# Changing a minibinder against a POTRA domain-containing protein

The target is a POTRA domain-containing protein from Alphaproteobacteria.

Target sequence: MKLFNWLLGVSFCFLNSYGEKMSYVPGTEDIPLMEGTSHITEEPNVFDASQGRVSISKVISSSQIREIESFYENSLVNLGWKGLSKNKYQRGNQLLDIKIDPMGEKTLITFELKESR

Starting binder: SDKREVLEELLDMLENGDLNEREIDRIEEVLEEFEQSHDFDEDQEELVDEIYDMIEERREELRQ

Co-folded model of the target and the binder:
């Protein structure tokens, strides 16, 4: 019987912020998802390679490409990411590539997160 | 339910979208990846078959 039992320590944090749960890109802890996003896969595709770890997640959005780009430009900078080029960001040893492709009236967003050694 | 919701979204794009060949290819790729990651019940398999049929129909329309 644990202790962490006392999961109550965790519960205390939850009680203070419990009703405000943010959705995140699968395979990340802090890259936000826009509202109106549907997950294509329920779990990220993760590959361990000799040069590092790669996580790939895909979502479907009803937002326009410009809206998606603006959302991530603002949110990622506020989270400490540095823009390298359009839809490419770096934070520490992490490189994030956001691929945005039209798919009829919807937009496919592919998040590729690389963590280098 | 979440699996059915994704499948219904793909079908809706095919039924109601004005899609070019690359967009149809993306939908097919998404469906194939989704199938590799999940097990489907009989109703969901029927929906998958319907999506593949619609993909072929849309491709034929583009070639005409």

Every structure and binding outcome here is a computer prediction, not a measurement.

## Serine in place of Asp2, arginine in place of Glu23

In the binder's first helix, Asp2 grazes target Glu42. In its second, Glu23 rests on target Met103 and hydrogen-bonds to the Gly104 backbone. In silico, these changes should lower affinity. The mutant cannot be placed reliably, perhaps because arginine cannot replace glutamate as a hydrogen-bond acceptor.

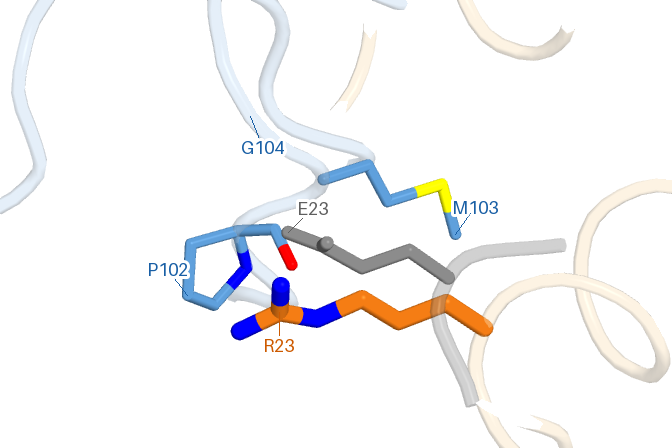
Arginine (new, orange) in place of Glu23 (old, gray), beside target Pro102, Met103 and Gly104 (blue). The close-ups each come from a single predicted structure, whose polar contacts are dashed; the text goes by what most predictions agree on, which may be fewer bonds.

## Glutamate in place of Met13, tyrosine in place of Arg26

Binder Met13, in the first helix, touches target Ile60, Met103 and Lys106. Arg26, in the second, meets target Asp101 and Met103 and hydrogen-bonds to the Pro102 backbone. The pair is predicted to render the binder less potent at binding. No dependable complex emerges, and either change could be responsible.

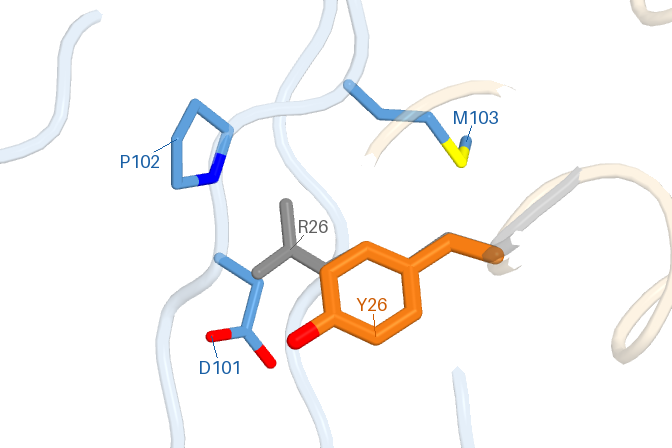
Tyrosine in place of Arg26, overlaid on the parent pose near target Asp101, Pro102 and Met103.

## Leucine in place of Lys3, asparagine of Leu19, methionine of Glu23, valine of Ile27

Binder Lys3 and loop residue Leu19 brush target Glu42 and Gly104 respectively, while Glu23 and Ile27 lean on target Met103. This mutant performs worse than the parent sequence in the model. Its placement is uncertain; losing glutamate's hydrogen bond or shortening isoleucine may loosen the fit.

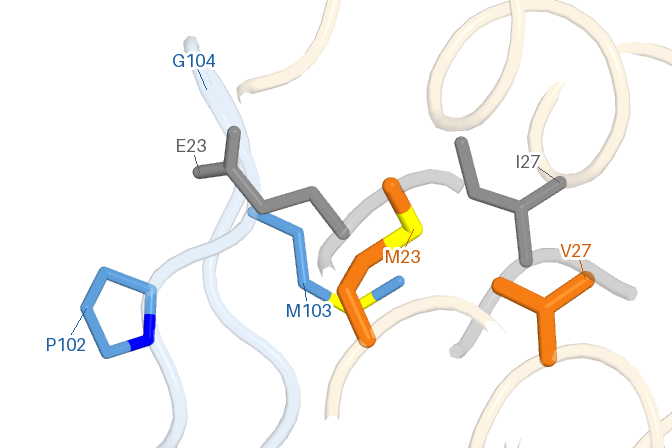
Methionine in place of Glu23 and valine in place of Ile27, near target Met103 and Gly104.

## Arginine in place of Glu23, leucine in place of Phe34

Binder Glu23 bonds to target Gly104, and Phe34, farther along the second helix, covers target Ile40. In silico, the changes should weaken binding. No clear arrangement results. Arginine at binder position 23 recurs here, making it a suspect without isolating it.

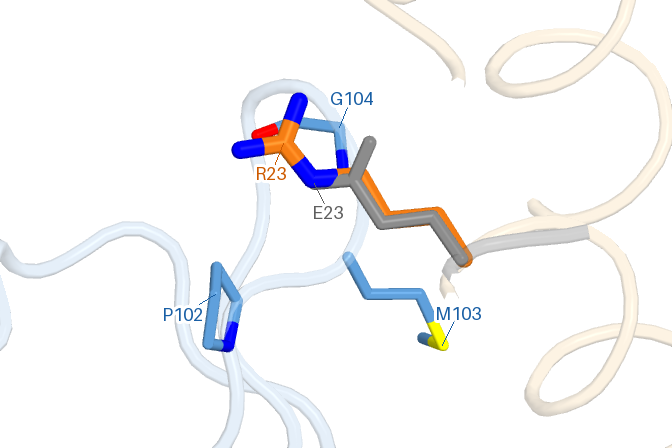
Arginine in place of Glu23, overlaid on the parent pose near target Met103 and Gly104.

## Leucine in place of Glu9 and Glu23, arginine of Asn16, methionine of Phe34

Binder Glu9, in the first helix, hydrogen-bonds to target Ser38, touches Ile60 and forms a salt bridge with Lys106. Binder Asn16 skims target Glu105, while Glu23 and Phe34 meet target Met103 and Ile40 respectively. Together the changes render the binder less potent in predicted binding. The complex is unresolved, and loss of Glu23 is again a possible cause.

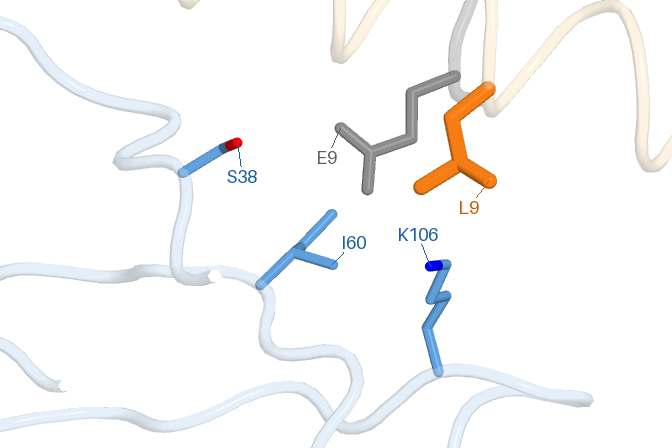
Leucine in place of Glu9, near target Ser38, Ile60 and Lys106.

## Isoleucine in place of Glu9, glutamate in place of Met13

These binder residues, a helical turn apart, both touch target Ile60 and Lys106. The mutant is predicted to outperform the starting design and becomes the parent sequence.

Binder Ile9 lies against target Ile60 and Lys106, giving up the hydrogen bond and salt bridge. Binder Glu13 reaches target Gly104, Glu105 and Lys106, hydrogen-bonding to the Glu105 backbone. Plausibly, the nonpolar group suits Ile60 and lysine's hydrocarbon stem, while the carboxylate suits the loop's backbone. Glu13 fares worse alongside Glu9 and Tyr26, so its partners appear to matter.

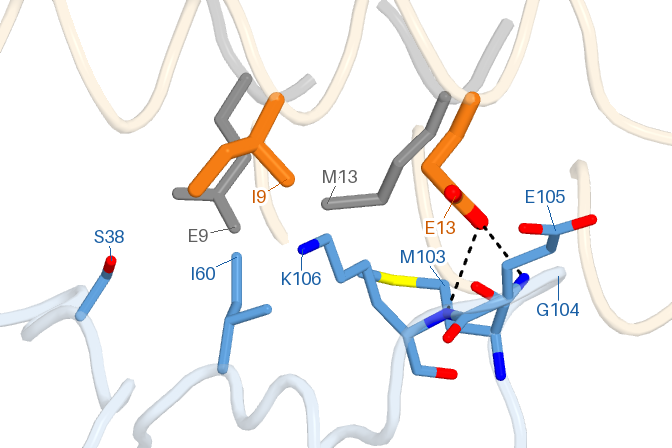
Isoleucine in place of Glu9 and glutamate in place of Met13, near target Ile60, Glu105 and Lys106.

## Aspartate in place of Glu29, tyrosine in place of Val30

In the second helix, Glu29 has no lasting contact, while Val30 nestles against target Ile40 and Leu108. In silico, these changes should lower affinity sharply. The model finds no convincing fit, possibly because tyrosine's ring is too large for valine's space.

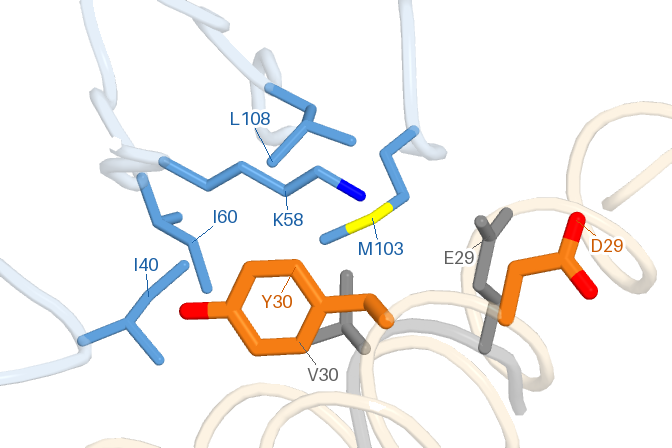
Aspartate in place of Glu29 and tyrosine in place of Val30, near target Ile40, Lys58 and Leu108.

## Alanine in place of Ile9, aspartate of Glu13, asparagine of Arg26 and His38

Binder Ile9 and Glu13 share target Lys106; Arg26 spans target Asp101, Met103 and Leu108; binder loop residue His38 touches target Glu42. The changes are expected to render the binder far less potent at binding. No reliable complex appears, and shortening several contacting side chains together probably removes too much packing.

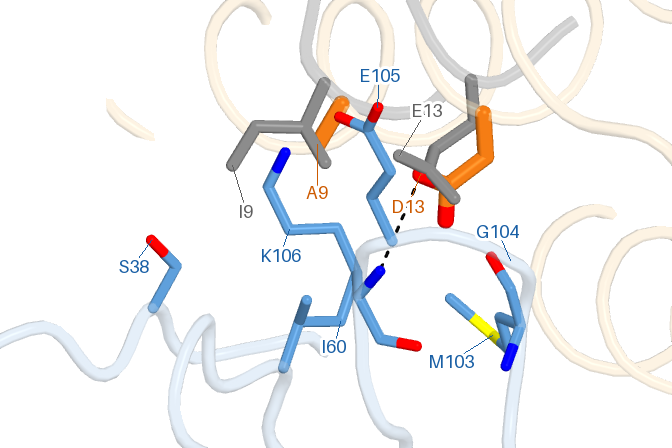
Alanine in place of Ile9 and aspartate in place of Glu13, near target Ile60, Glu105 and Lys106.

## Tyrosine in place of Ile27, isoleucine of Val30, histidine of Glu33, tryptophan of Phe34

Along the second helix, Ile27 meets target Met103, Val30 and Phe34 meet target Ile40, and Glu33 pairs with target Lys58. In the model, this mutant performs far worse than the parent sequence. Its position is undetermined; the added bulk may crowd the interface, and histidine is a poor substitute in that salt bridge.

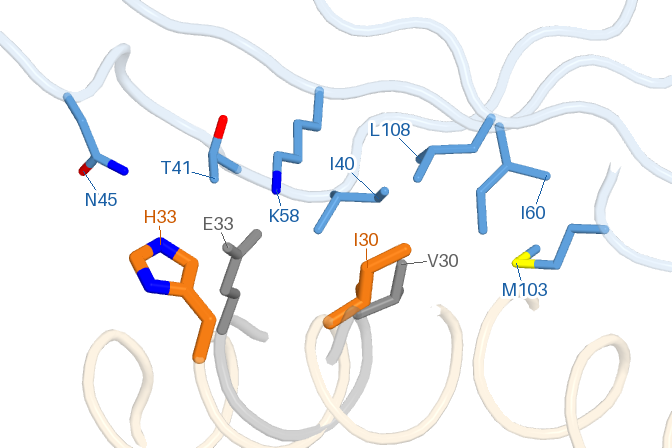
Isoleucine in place of Val30 and histidine in place of Glu33, overlaid on the parent pose near target Ile40 and Lys58.

## Aspartate in place of Glu13, serine of Gly17, lysine of Asp18

Binder Glu13 bonds to the target's Glu105 backbone, while Gly17 and Asp18, between the helices, lack steady contacts. In silico, the changes should raise affinity, and all are carried forward.

Binder Asp13 keeps the backbone bond with less packing. Ser17 also bonds there and touches target Gly104, so its hydroxyl may compensate. Binder Lys18 finds no partner, and His38 loses target Glu42.

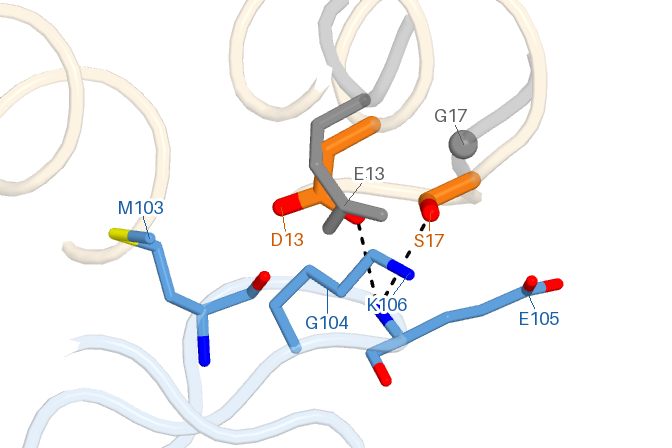
Aspartate in place of Glu13 and serine in place of Gly17, near target Gly104, Glu105 and Lys106.

## Isoleucine in place of Glu33, leucine in place of Phe34

Binder Glu33 forms a salt bridge with target Lys58, and Phe34 covers target Ile40. The pair is predicted to render the binder more potent at binding, and joins the parent sequence.

Both new residues touch target Ile40, and Ile33 also lies along target Lys58. Binder Glu29 takes over the salt bridge and Glu5 hydrogen-bonds to target Ser38, though Asp13 leaves target Lys106. The gain may reflect better nonpolar coverage with charge pairing preserved.

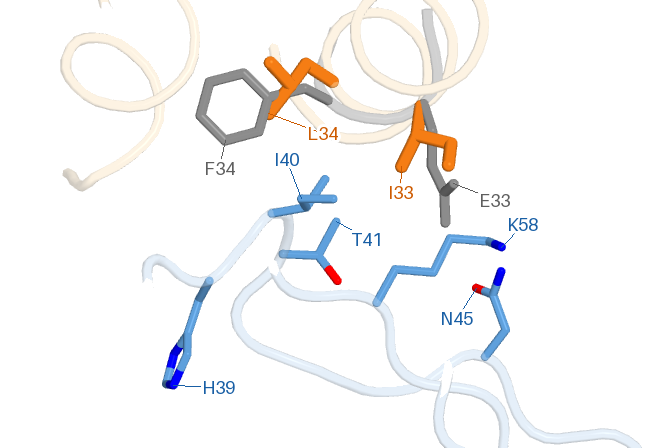
Isoleucine in place of Glu33 and leucine in place of Phe34, near target Ile40 and Lys58.

## Isoleucine in place of Val6, methionine in place of Asp13

Binder Val6 lightly contacts target Ser38, His39, Ile40 and Ile60; binder Asp13 bonds to target Glu105. The mutant's computed performance falls far below the parent sequence's. No trustworthy placement emerges. Methionine cannot reproduce the carboxylate's hydrogen bond, and isoleucine may crowd the target strand.

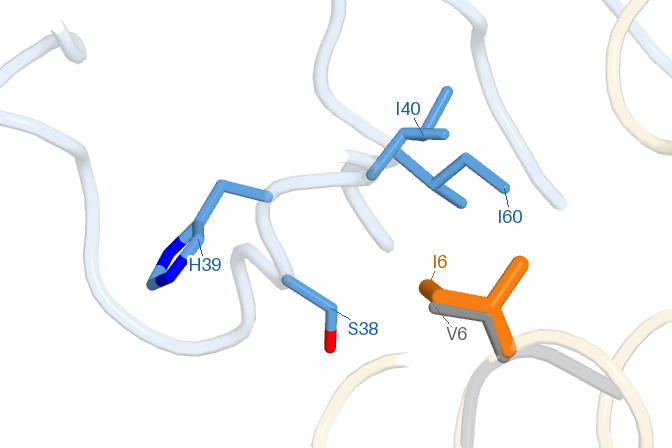
Isoleucine in place of Val6, near target Ser38, His39, Ile40 and Ile60.

## Aspartate in place of Glu5, glutamate in place of Ile33

Binder Glu5 bonds to target Ser38, and Ile33 touches target Ile40 and Lys58. In silico, these changes should reduce affinity. The shorter Asp5 makes no steady contact, while Glu33 regains its salt bridge without touching target Ile40. Charge pairing apparently does not repay those losses.

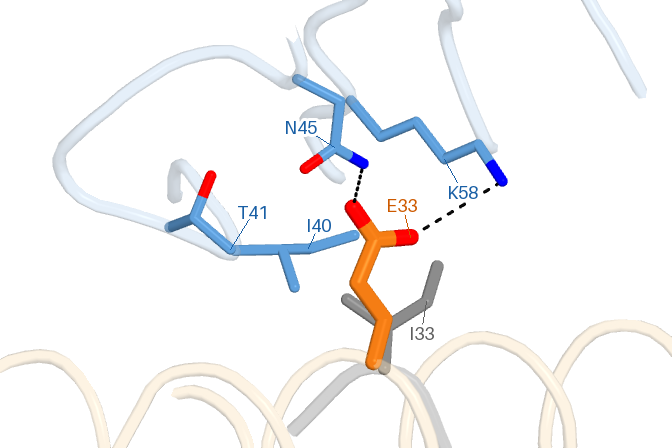
Glutamate in place of Ile33, near target Ile40 and Lys58.

## Methionine in place of Asp2, glutamate of Asp13, valine of Arg26, tyrosine of Gln36

Binder Asp2 sits near the like-charged target Glu42, and Asp13 bonds to target Glu105. Binder Arg26 supplements its packing with a salt bridge to target Asp101 and a bond to the Pro102 backbone; binder Gln36 has no steady partner. The changes should render the binder more potent in modelled binding, and all are kept.

Met2 lies along target His39, Ile40, Thr41 and Glu42, plausibly replacing repulsion with packing. Glu13 again spans target Gly104 to Lys106, while Ser17 loses its hold there. Val26 keeps arginine's packing partners without its polar bonds, and binder Leu10 now reaches target Met103. Tyr36 stays unengaged. No single change can take the credit.

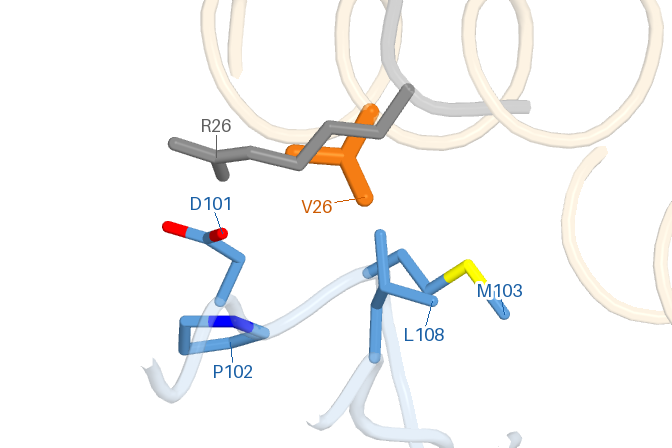
Valine in place of Arg26, near target Asp101, Met103 and Leu108.

## Glycine in place of Leu10, aspartate of Glu13, valine of Leu19, isoleucine of Val26

Binder Leu10, Val26 and, faintly, Leu19 touch target Met103, while Glu13 holds the adjoining target loop. This mutant is predicted to perform far worse than the parent sequence. Its binding geometry is unclear, but glycine removes a nonpolar side chain and may destabilize the first helix.

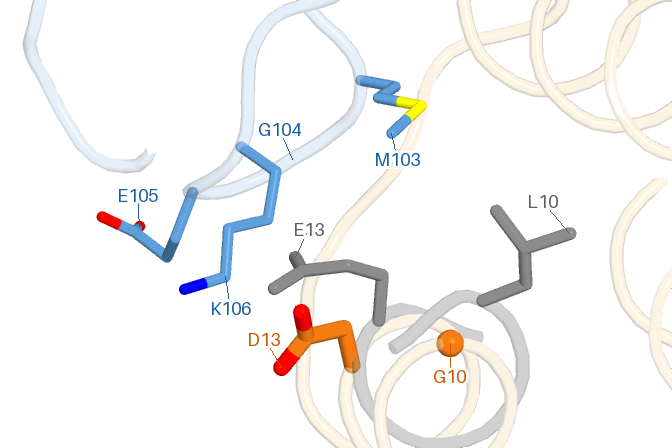
Glycine in place of Leu10 and aspartate in place of Glu13, overlaid on the parent pose near target Met103 and Glu105.

## Arginine in place of Met2, asparagine of Glu13, alanine of Ser17 and Ser37

Binder Met2 covers target His39 to Glu42. Glu13 bonds to target Glu105, which Ser17 grazes, and Ser37 skims target Thr41. In silico, the changes should greatly lower affinity.

None of the new residues makes steady contact, and the binder shifts. Its Glu5, Ile9 and Leu10 lose contacts, Val30 picks up target Ile60 and Met103, and binder Asp41 approaches the like-charged target Glu42. The first helix seems to have lost its anchors.

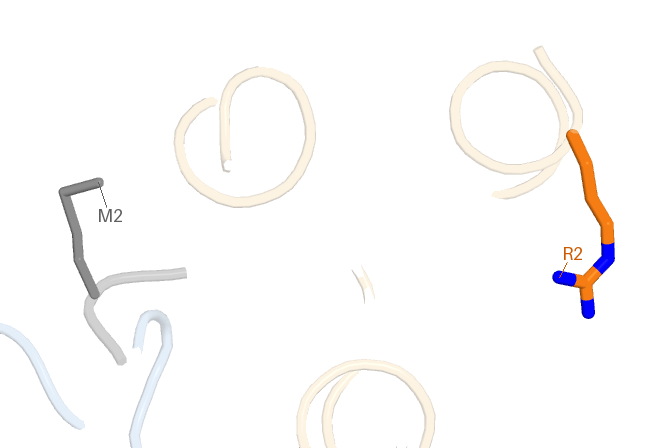
Arginine in place of Met2, with the parent overlaid on the new pose and no target residue near enough to draw.

## Aspartate in place of Met2, isoleucine of Val6, leucine of Phe40

Binder Met2 and, lightly, Val6 touch target His39 and Ile40; binder loop residue Phe40 has no regular contact. The changes are predicted to render the binder much less potent at binding. No firm pose results. Aspartate may restore repulsion with target Glu42, and Ile6 again accompanies a large loss.

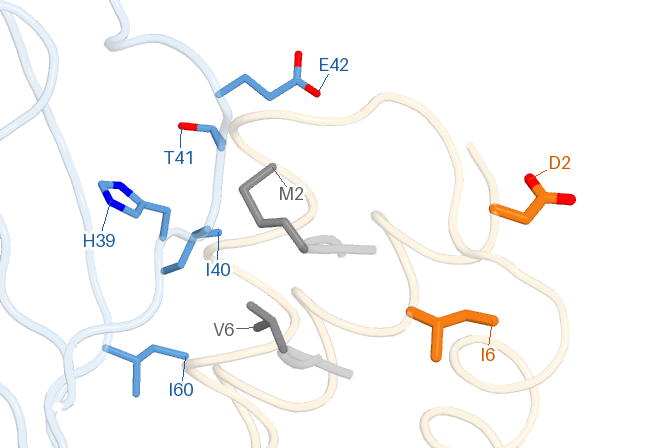
Aspartate in place of Met2 and isoleucine in place of Val6, overlaid on the parent pose near target Ile40 and Glu42.

## What the predictions favor

The best design is the mutant that introduces Met2, Glu13, Val26 and Tyr36 while inheriting Ile9, Ser17, Lys18, Ile33 and Leu34. Its predicted binding is far better than the starting design's, with a confidently modelled interface.

Its sequence: SMKREVLEILLDELENSKLNEREIDVIEEVLEILEYSHDFDEDQEELVDEIYDMIEERREELRQ

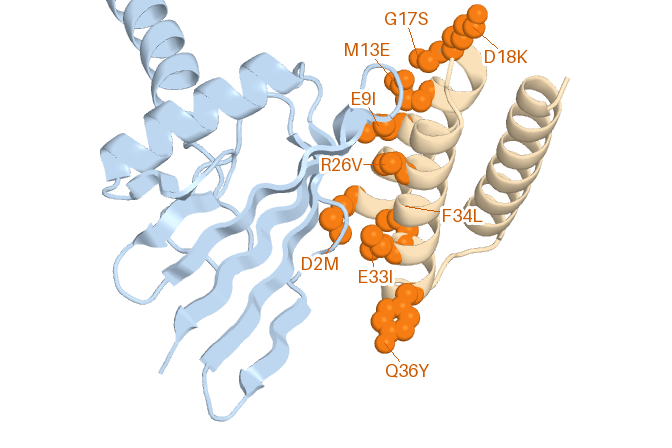
The whole complex, with the target pale blue, the binder pale orange and side chains that differ from the start as orange spheres.

The predictions favor a nonpolar center of moderately sized side chains. Binder Leu10, Val26 and Ile27 gather around target Met103; Val30, Ile33 and Leu34 cover target Ile40; and both valines reach target Leu108. Binder Met2 follows target His39 to Glu42, and Ile9 rests on target Lys106.

Around this center, they favor well-placed polar groups. Binder Glu13 (or aspartate, alongside Ser17) and Glu23 bond to the target backbone at Glu105 and Gly104 respectively. Binder Glu5 bonds to target Ser38, and binder His38 to the target's Ile40 backbone. Binder Arg22 and Glu29 form salt bridges with target Asp101 and Lys58 respectively.

Because every mutant combines changes, the cautions are inferences. The predictions disfavor charge at binder position 2, extra bulk at 6, glycine at 10, large aromatics at 27 and 30, and removing the carboxylates at 13 and 23.